# Nanobody mutations against an AbrB/MazE/SpoVT family protein

The target is an AbrB/MazE/SpoVT family DNA-binding domain-containing protein from Metabacillus idriensis.

Target sequence: MQVNHDAAAVRIVELRTGGKITVPKPFRDMFLKDDRLVEISIKEGKYIVLHEFDYVKRTSNNLKLIGSRKIDLKGCLVIPNKARLALGIHEKDYLELHQEGEQIIKKYITNK

Starting nanobody, numbered sequentially: EVQLVESGGGLVQAGGSLRLSCVASGITSISDFMAWYRQPPGNERDWVATILGGTTNYADSVKGRFTVSRDNAKNTLYLQMNSLEPEDTATYYCWDFDKDIWGQGTLVTVSS

Backbone model:
């Protein structure tokens, strides 16, 4: 039996002062078992990935581990400055948060 | 002590080309995760390009005109800049992600 999904979940979040984003509840709930701890990596030199521990060991997709951060009780997560520099992301940028088997953050690019 | 040294900047007419180089001093190698930034006169540093292993990513403003590459045998990172425009005028910096160090910069001036 084949299960069809109509669309991957996508949310737009703002990178606020201090490198903070608010992770929407549907996205952050996957980390509750880890006390809201999240590992952060850069995939393919293009994307930030929010993942459970040991994710890097399970994949070979050009991941560079940055470290771990905790999503606070209000859903706030700090994106490390080093990751922001590596991808050219700045405060007040809008970012796309995708859930397609893993949580990927992309810089939001509006139409030309 | 490790330093990154950029070279290859200069004055060039619009439509011209330059190749920038970035090399690490001492016996250490540049990392597999490197980036180029530029700082236009009177402005903040802007991200230009990132390379992680063999995967590259570019700012929209330079995509199609600039190419980042690496020569591991020479321990050198390159930025090939084609079809230069006056708005490309800036001091260009390389950044080594793992070592978290910046070069001193090389000035590129593009005249009309």
């Amino acid at each position: 039996m084949q299960v069809n999904h109509d669309a991957a979940a996508v949310r737009i979040v703002e990178l606020r002062t201090g490198g903070k984003i608010t992770v929407p509840k549907p996205f952050r709930d996957m980390f509750l078992k880890d006390d809201r701890l999240v590992e952060i990596s850069i995939k393919e030199g293009k994307y930030i990935v929010l993942h459970e521990f040991d994710y890097v060991k399970r994949t070979s997709n050009n991941l560079k581990l940055i470290g771990s951060r905790k999503i606070d009780l209000k859903g706030c997560l700090v994106i490390p400055n080093k990751a922001r520099l590596a991808l050219g992301i700045h405060e007040k940028d809008y970012l796309e948060l995708h859930q397609e088997g893993e949580q990927i953050i992309k810089k939001y690019i509006t139409n030309k | 002590e490790v330093q990154l040294v950029e070279s290859g900047g200069g004055l060039v007419q619009a439509g011209g080309s330059l190749r920038l180089s970035c090399v690490a001093s001492g016996i250490t190698s540049i990392s597999d995760f490197m980036a180029w930034y530029r700082q236009p006169p009177g402005n903040e540093r802007d991200w230009v390009a990132t390379i992680l292993g063999g995967t590259t990513n570019y700012a929209d403003s330079v995509k199609g005109r600039f190419t980042v590459s690496r020569d591991n045998a020479k321990n050198t990172l390159y930025l090939q800049m084609n079809s230069l425009e006056p708005e490309d005028t800036a001091t260009y910096y390389c950044w080594d992600f793992d070592k978290d160090i910046w070069g001193q910069g090389t000035l590129v001036t593009v005249s009309s």

All structures and effects on binding here are computed predictions, not measurements.

## Contacts across the CDR loops

T55R is predicted to preserve affinity, and the starting design remains the parent. In the binder's CDR2, Thr55 packs against target Glu44 and hydrogen-bonds to target Asn62. Arginine keeps only the packing and, despite its charge, forms no salt bridge with Glu44.

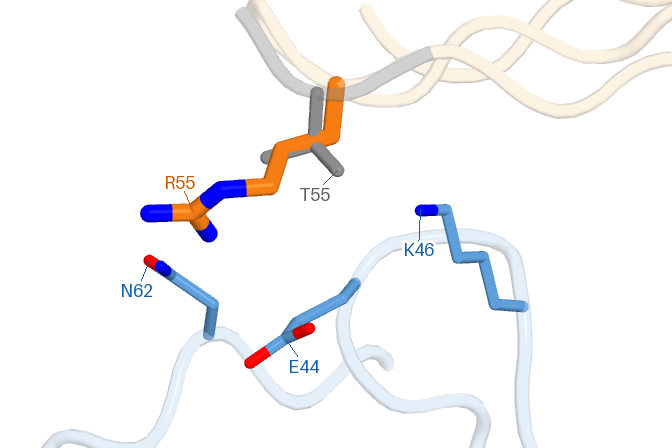
T55R near target Glu44, Lys46 and Asn62, with the old side chain gray, the new one orange and target residues blue. Here and below, any dashes link polar atoms that lie close in one sampled model; the text goes by what most predictions agree on, which may be fewer bonds.

F97H, in CDR3, likely weakens engagement with the target. The binder's Phe97 lies against target Lys64, Ile66, Lys82 and Ala86, and its backbone hydrogen-bonds to Lys82. Histidine yields no reliable pose, perhaps because its polar ring suits this largely aliphatic patch poorly.

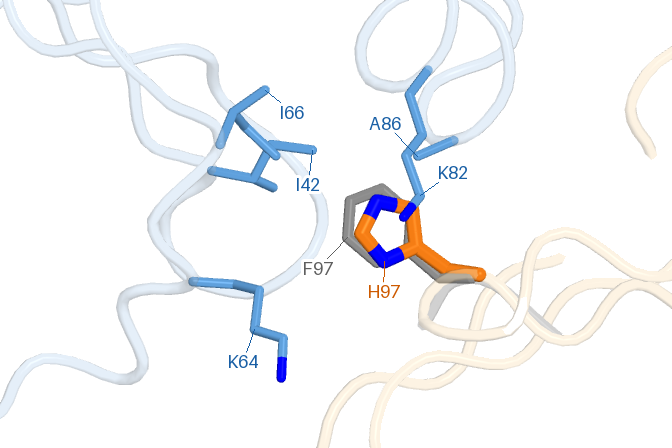
F97H laid onto the parent's pose, with target Ile42, Lys64, Ile66, Lys82 and Ala86.

D98F, next door, likely makes a looser binder than the parent. The binder's Asp98 forms a salt bridge with target Lys64, which phenylalanine cannot replace. The resulting pose is uncertain, but the lost charge pair is a plausible cause.

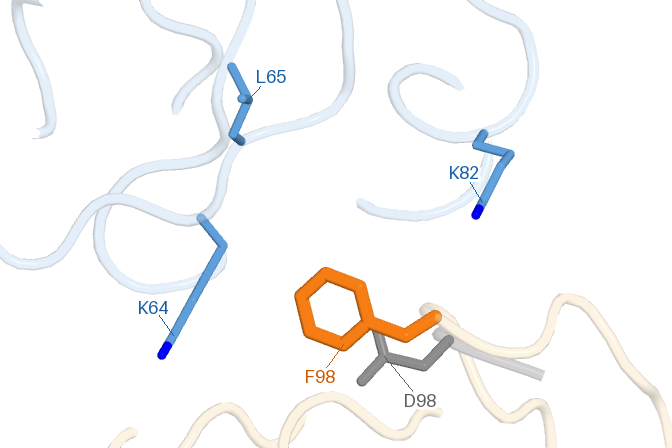
D98F with target Lys64, Leu65 and Lys82.

With F33K, in CDR1, predicted binding holds steady, and the parent stays. The binder's Phe33 rests on target Ile42, Lys64 and Ala86. With lysine, the nanobody docks differently and Lys33 pairs with target Asp35, so the tie says little about how lysine fits the original site.

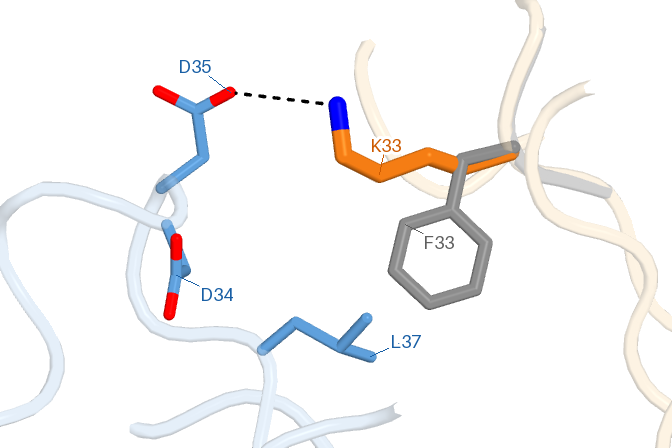
F33K with the old binder laid onto the new pose, near target Asp34, Asp35 and Leu37.

## CDR2 and the edges of the interface

T55F is predicted to enhance affinity and becomes the parent. Phenylalanine gives up threonine's hydrogen bond to target Asn62 but packs against both Asn62 and Glu44, while the binder's Leu52 also reaches Glu44. Broader coverage of these target loops may outweigh the lost bond.

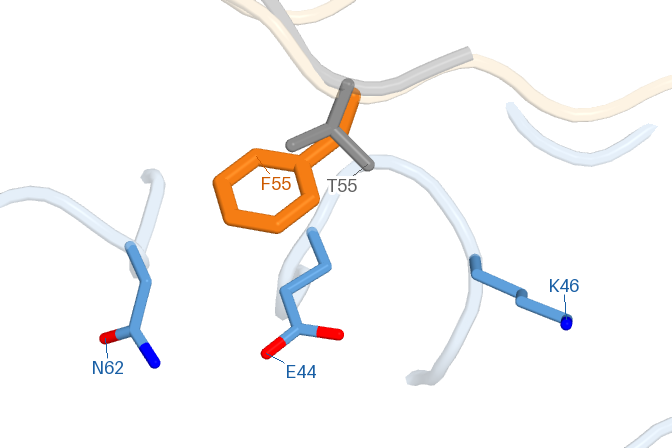
T55F with target Glu44, Lys46 and Asn62.

L52N likely reduces engagement relative to this new parent. The binder's Leu52 packs on target Glu44 and Gly45, whereas asparagine only grazes them and Lys64. The binder's Asn57 also loses its hydrogen bond to the Gly45 backbone, suggesting that leucine's nonpolar bulk helps seat CDR2.

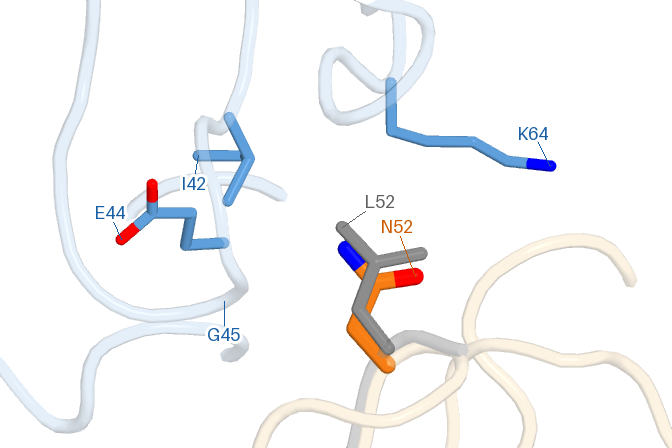
L52N with target Ile42, Glu44, Gly45 and Lys64.

F55P likely loosens binding. Proline still touches target Glu44 and Asn62, as phenylalanine does, while the binder's Leu52 shifts from target Glu44 to Lys64. These contacts don't readily explain the drop, though proline's constrained backbone might strain the CDR2 turn.

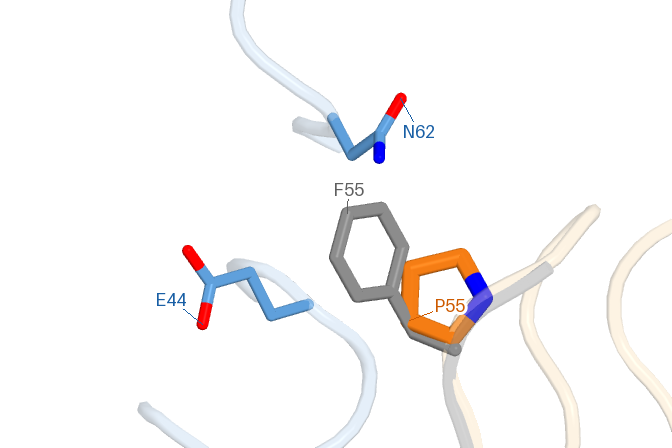
F55P with target Glu44 and Asn62.

With D100Y, in CDR3, predicted binding deteriorates. The binder's Asp100 only brushes target Lys82, and tyrosine finds no lasting contact. Elsewhere, the binder's Phe33 gains packing and Leu52 trades target Glu44 for Ile42, but Trp95 loses target Lys82 and Ala86. The cost may come from that rearrangement or from removing a negative charge near lysine.

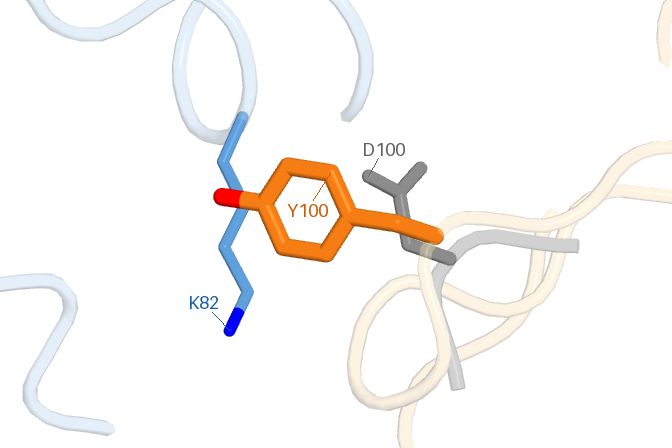
D100Y with target Lys82.

## Polar contacts and their neighbours

N57V, in CDR2, is predicted to lower affinity. The binder's Asn57 hydrogen-bonds to the backbone of target Gly45 and packs against Lys46. Valine keeps the packing but has no polar side-chain group to make the bond, which probably accounts for the loss.

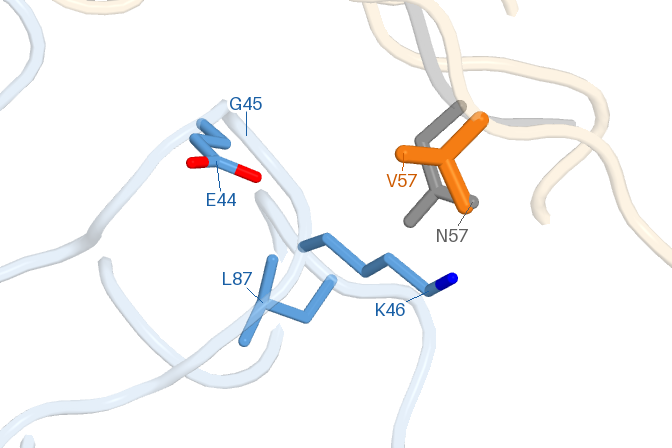
N57V with target Glu44, Gly45, Lys46 and Leu87.

D98L likely weakens engagement sharply. The salt bridge to target Lys64 disappears and no dependable pose emerges. Both leucine and phenylalanine fare worse than aspartate here, which points to a need for its charge.

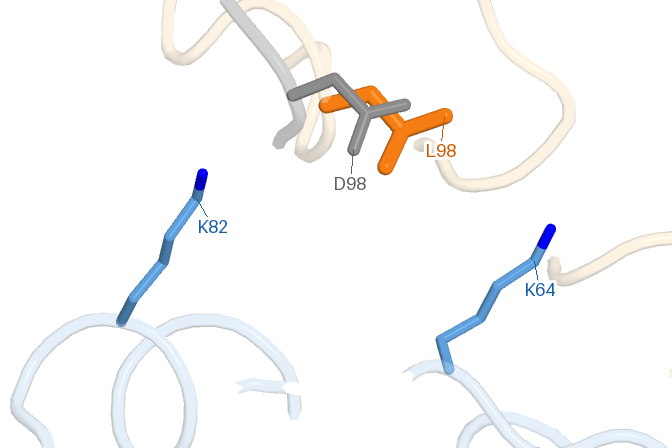
D98L with target Lys64 and Lys82.

T50M, in CDR2, likely gives a looser binder. The binder's Thr50 hydrogen-bonds to the backbone of target Ala86, while the longer methionine packs on Gly45 instead. The binder's Trp47 picks up a bond to the Ala86 backbone, but Asn57 loses its bond to Gly45 and Leu52 leaves Glu44. Methionine seems to unsettle its CDR2 neighbours.

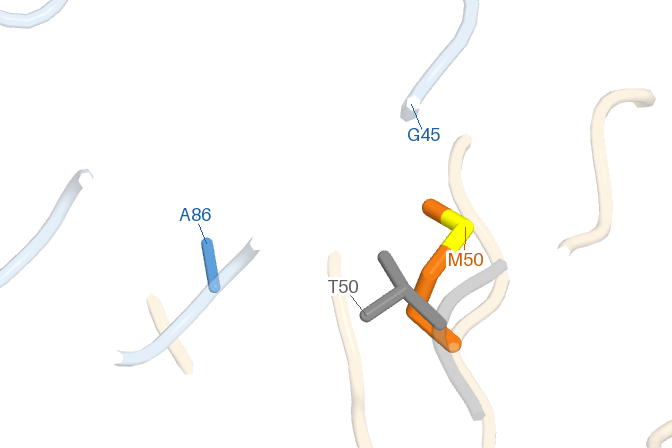
T50M with target Gly45 and Ala86.

With F97E, predicted binding falls far below the parent's. Phenylalanine's packing around target Ile66 and Ala86 gives way to an unreliable pose. Although target Lys64 and Lys82 are close, this position appears to need nonpolar contact more than an opposite charge.

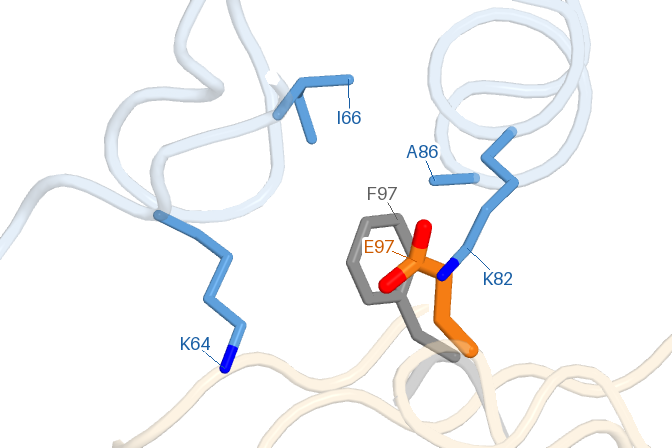
F97E laid onto the parent's pose, with target Lys64, Ile66, Lys82 and Ala86.

F55N is predicted to preserve affinity, so the parent keeps Phe55. Asparagine packs on target Glu44 but loses Asn62, and the binder's Leu52 moves from target Glu44 to Lys64. Proline causes the same shift and does worse, so neither that shift nor coverage of Asn62 fully explains this position. An aromatic ring seems optional.

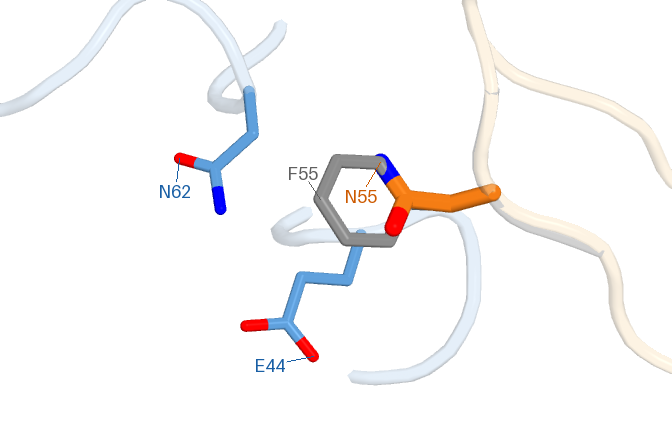
F55N with target Glu44 and Asn62.

N57L likely weakens engagement. Like valine, leucine keeps the packing on target Lys46 and forfeits the hydrogen bond to Gly45, and here the binder's Leu52 also loses target Glu44. Extra hydrophobic bulk apparently cannot replace the amide.

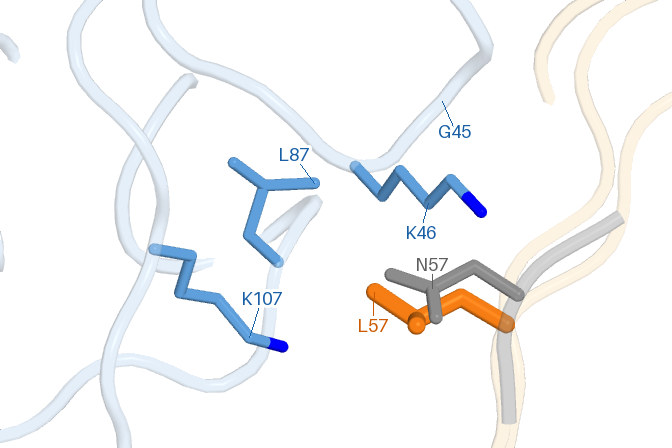
N57L with target Gly45, Lys46, Leu87 and Lys107.

## The patch around target Lys64, Ile66 and Ala86

F97L likely makes a far tighter binder and becomes the parent, carrying Phe55 along. Leucine keeps the backbone hydrogen bond to target Lys82 and packs on Ala86, giving up phenylalanine's other packing. The binder's Trp95 loses Ala86, but Trp47 gains a bond to the Ala86 backbone and Leu52 reaches target Ile42 and Lys64. Unlike histidine or glutamate, leucine is fully nonpolar, and its smaller size may let the surrounding residues settle closer.

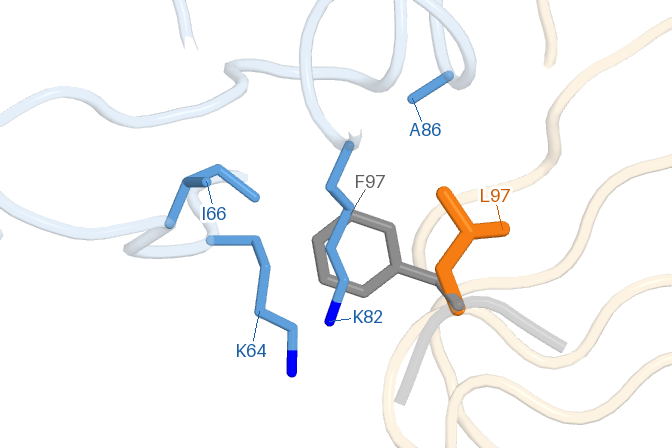
F97L with target Lys64, Ile66, Lys82 and Ala86.

With F33V, predicted binding improves again, and the mutation is kept. Valine touches only target Lys64, where phenylalanine also covers Ile42 and Ala86. The binder's Trp95 regains Ala86, and Leu97 moves from Ala86 onto target Ile66 and Lys82, while Trp47's new bond and Leu52's contact with Lys64 are lost. In this pose, a smaller residue may give CDR3 room to pack.

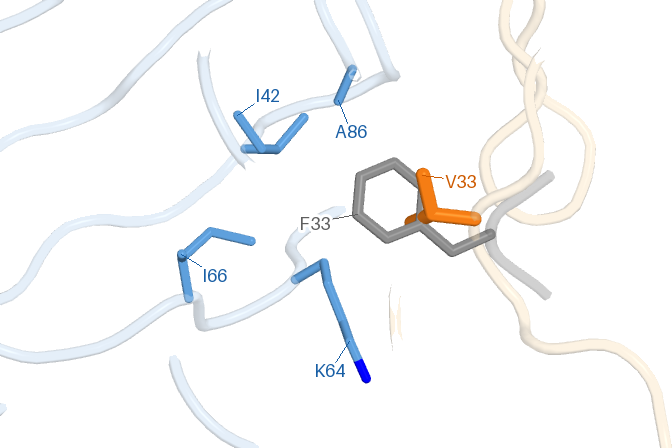
F33V with target Ile42, Lys64, Ile66 and Ala86.

## What this target wants from a binder

The best design combines T55F, F97L and F33V. It is predicted to bind far better than the starting nanobody, with a confidently modelled interface.

Final sequence: EVQLVESGGGLVQAGGSLRLSCVASGITSISDVMAWYRQPPGNERDWVATILGGFTNYADSVKGRFTVSRDNAKNTLYLQMNSLEPEDTATYYCWDLDKDIWGQGTLVTVSS

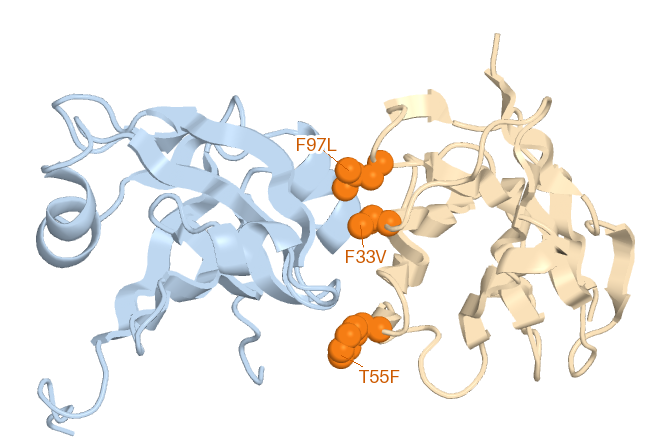
The final complex, with the target pale blue, the binder pale orange and side chains that differ from the start as orange spheres.

The predictions favor modest-sized nonpolar side chains at binder positions 97 and 33: leucine against target Ile66 and Lys82 and, alongside it, valine against Lys64. In CDR2 they favor leucine at 52, over target Ile42, Glu44, Gly45 and Asn62. Position 55 is more permissive, with phenylalanine and asparagine doing about equally well.

They also favor keeping the binder's polar anchors: Asp98 paired with target Lys64, Asn57 bonded to the Gly45 backbone and Thr50 bonded to the Ala86 backbone. The binder's Tyr37, Trp47, Trp95 and Trp102 cover the target stretch from Lys82 to Gly88, though no design tests replacing them.

On these predictions, the things to avoid are hydrophobic replacements for those anchors, polar or charged residues at 97, asparagine at 52, proline at 55 and tyrosine in place of Asp100.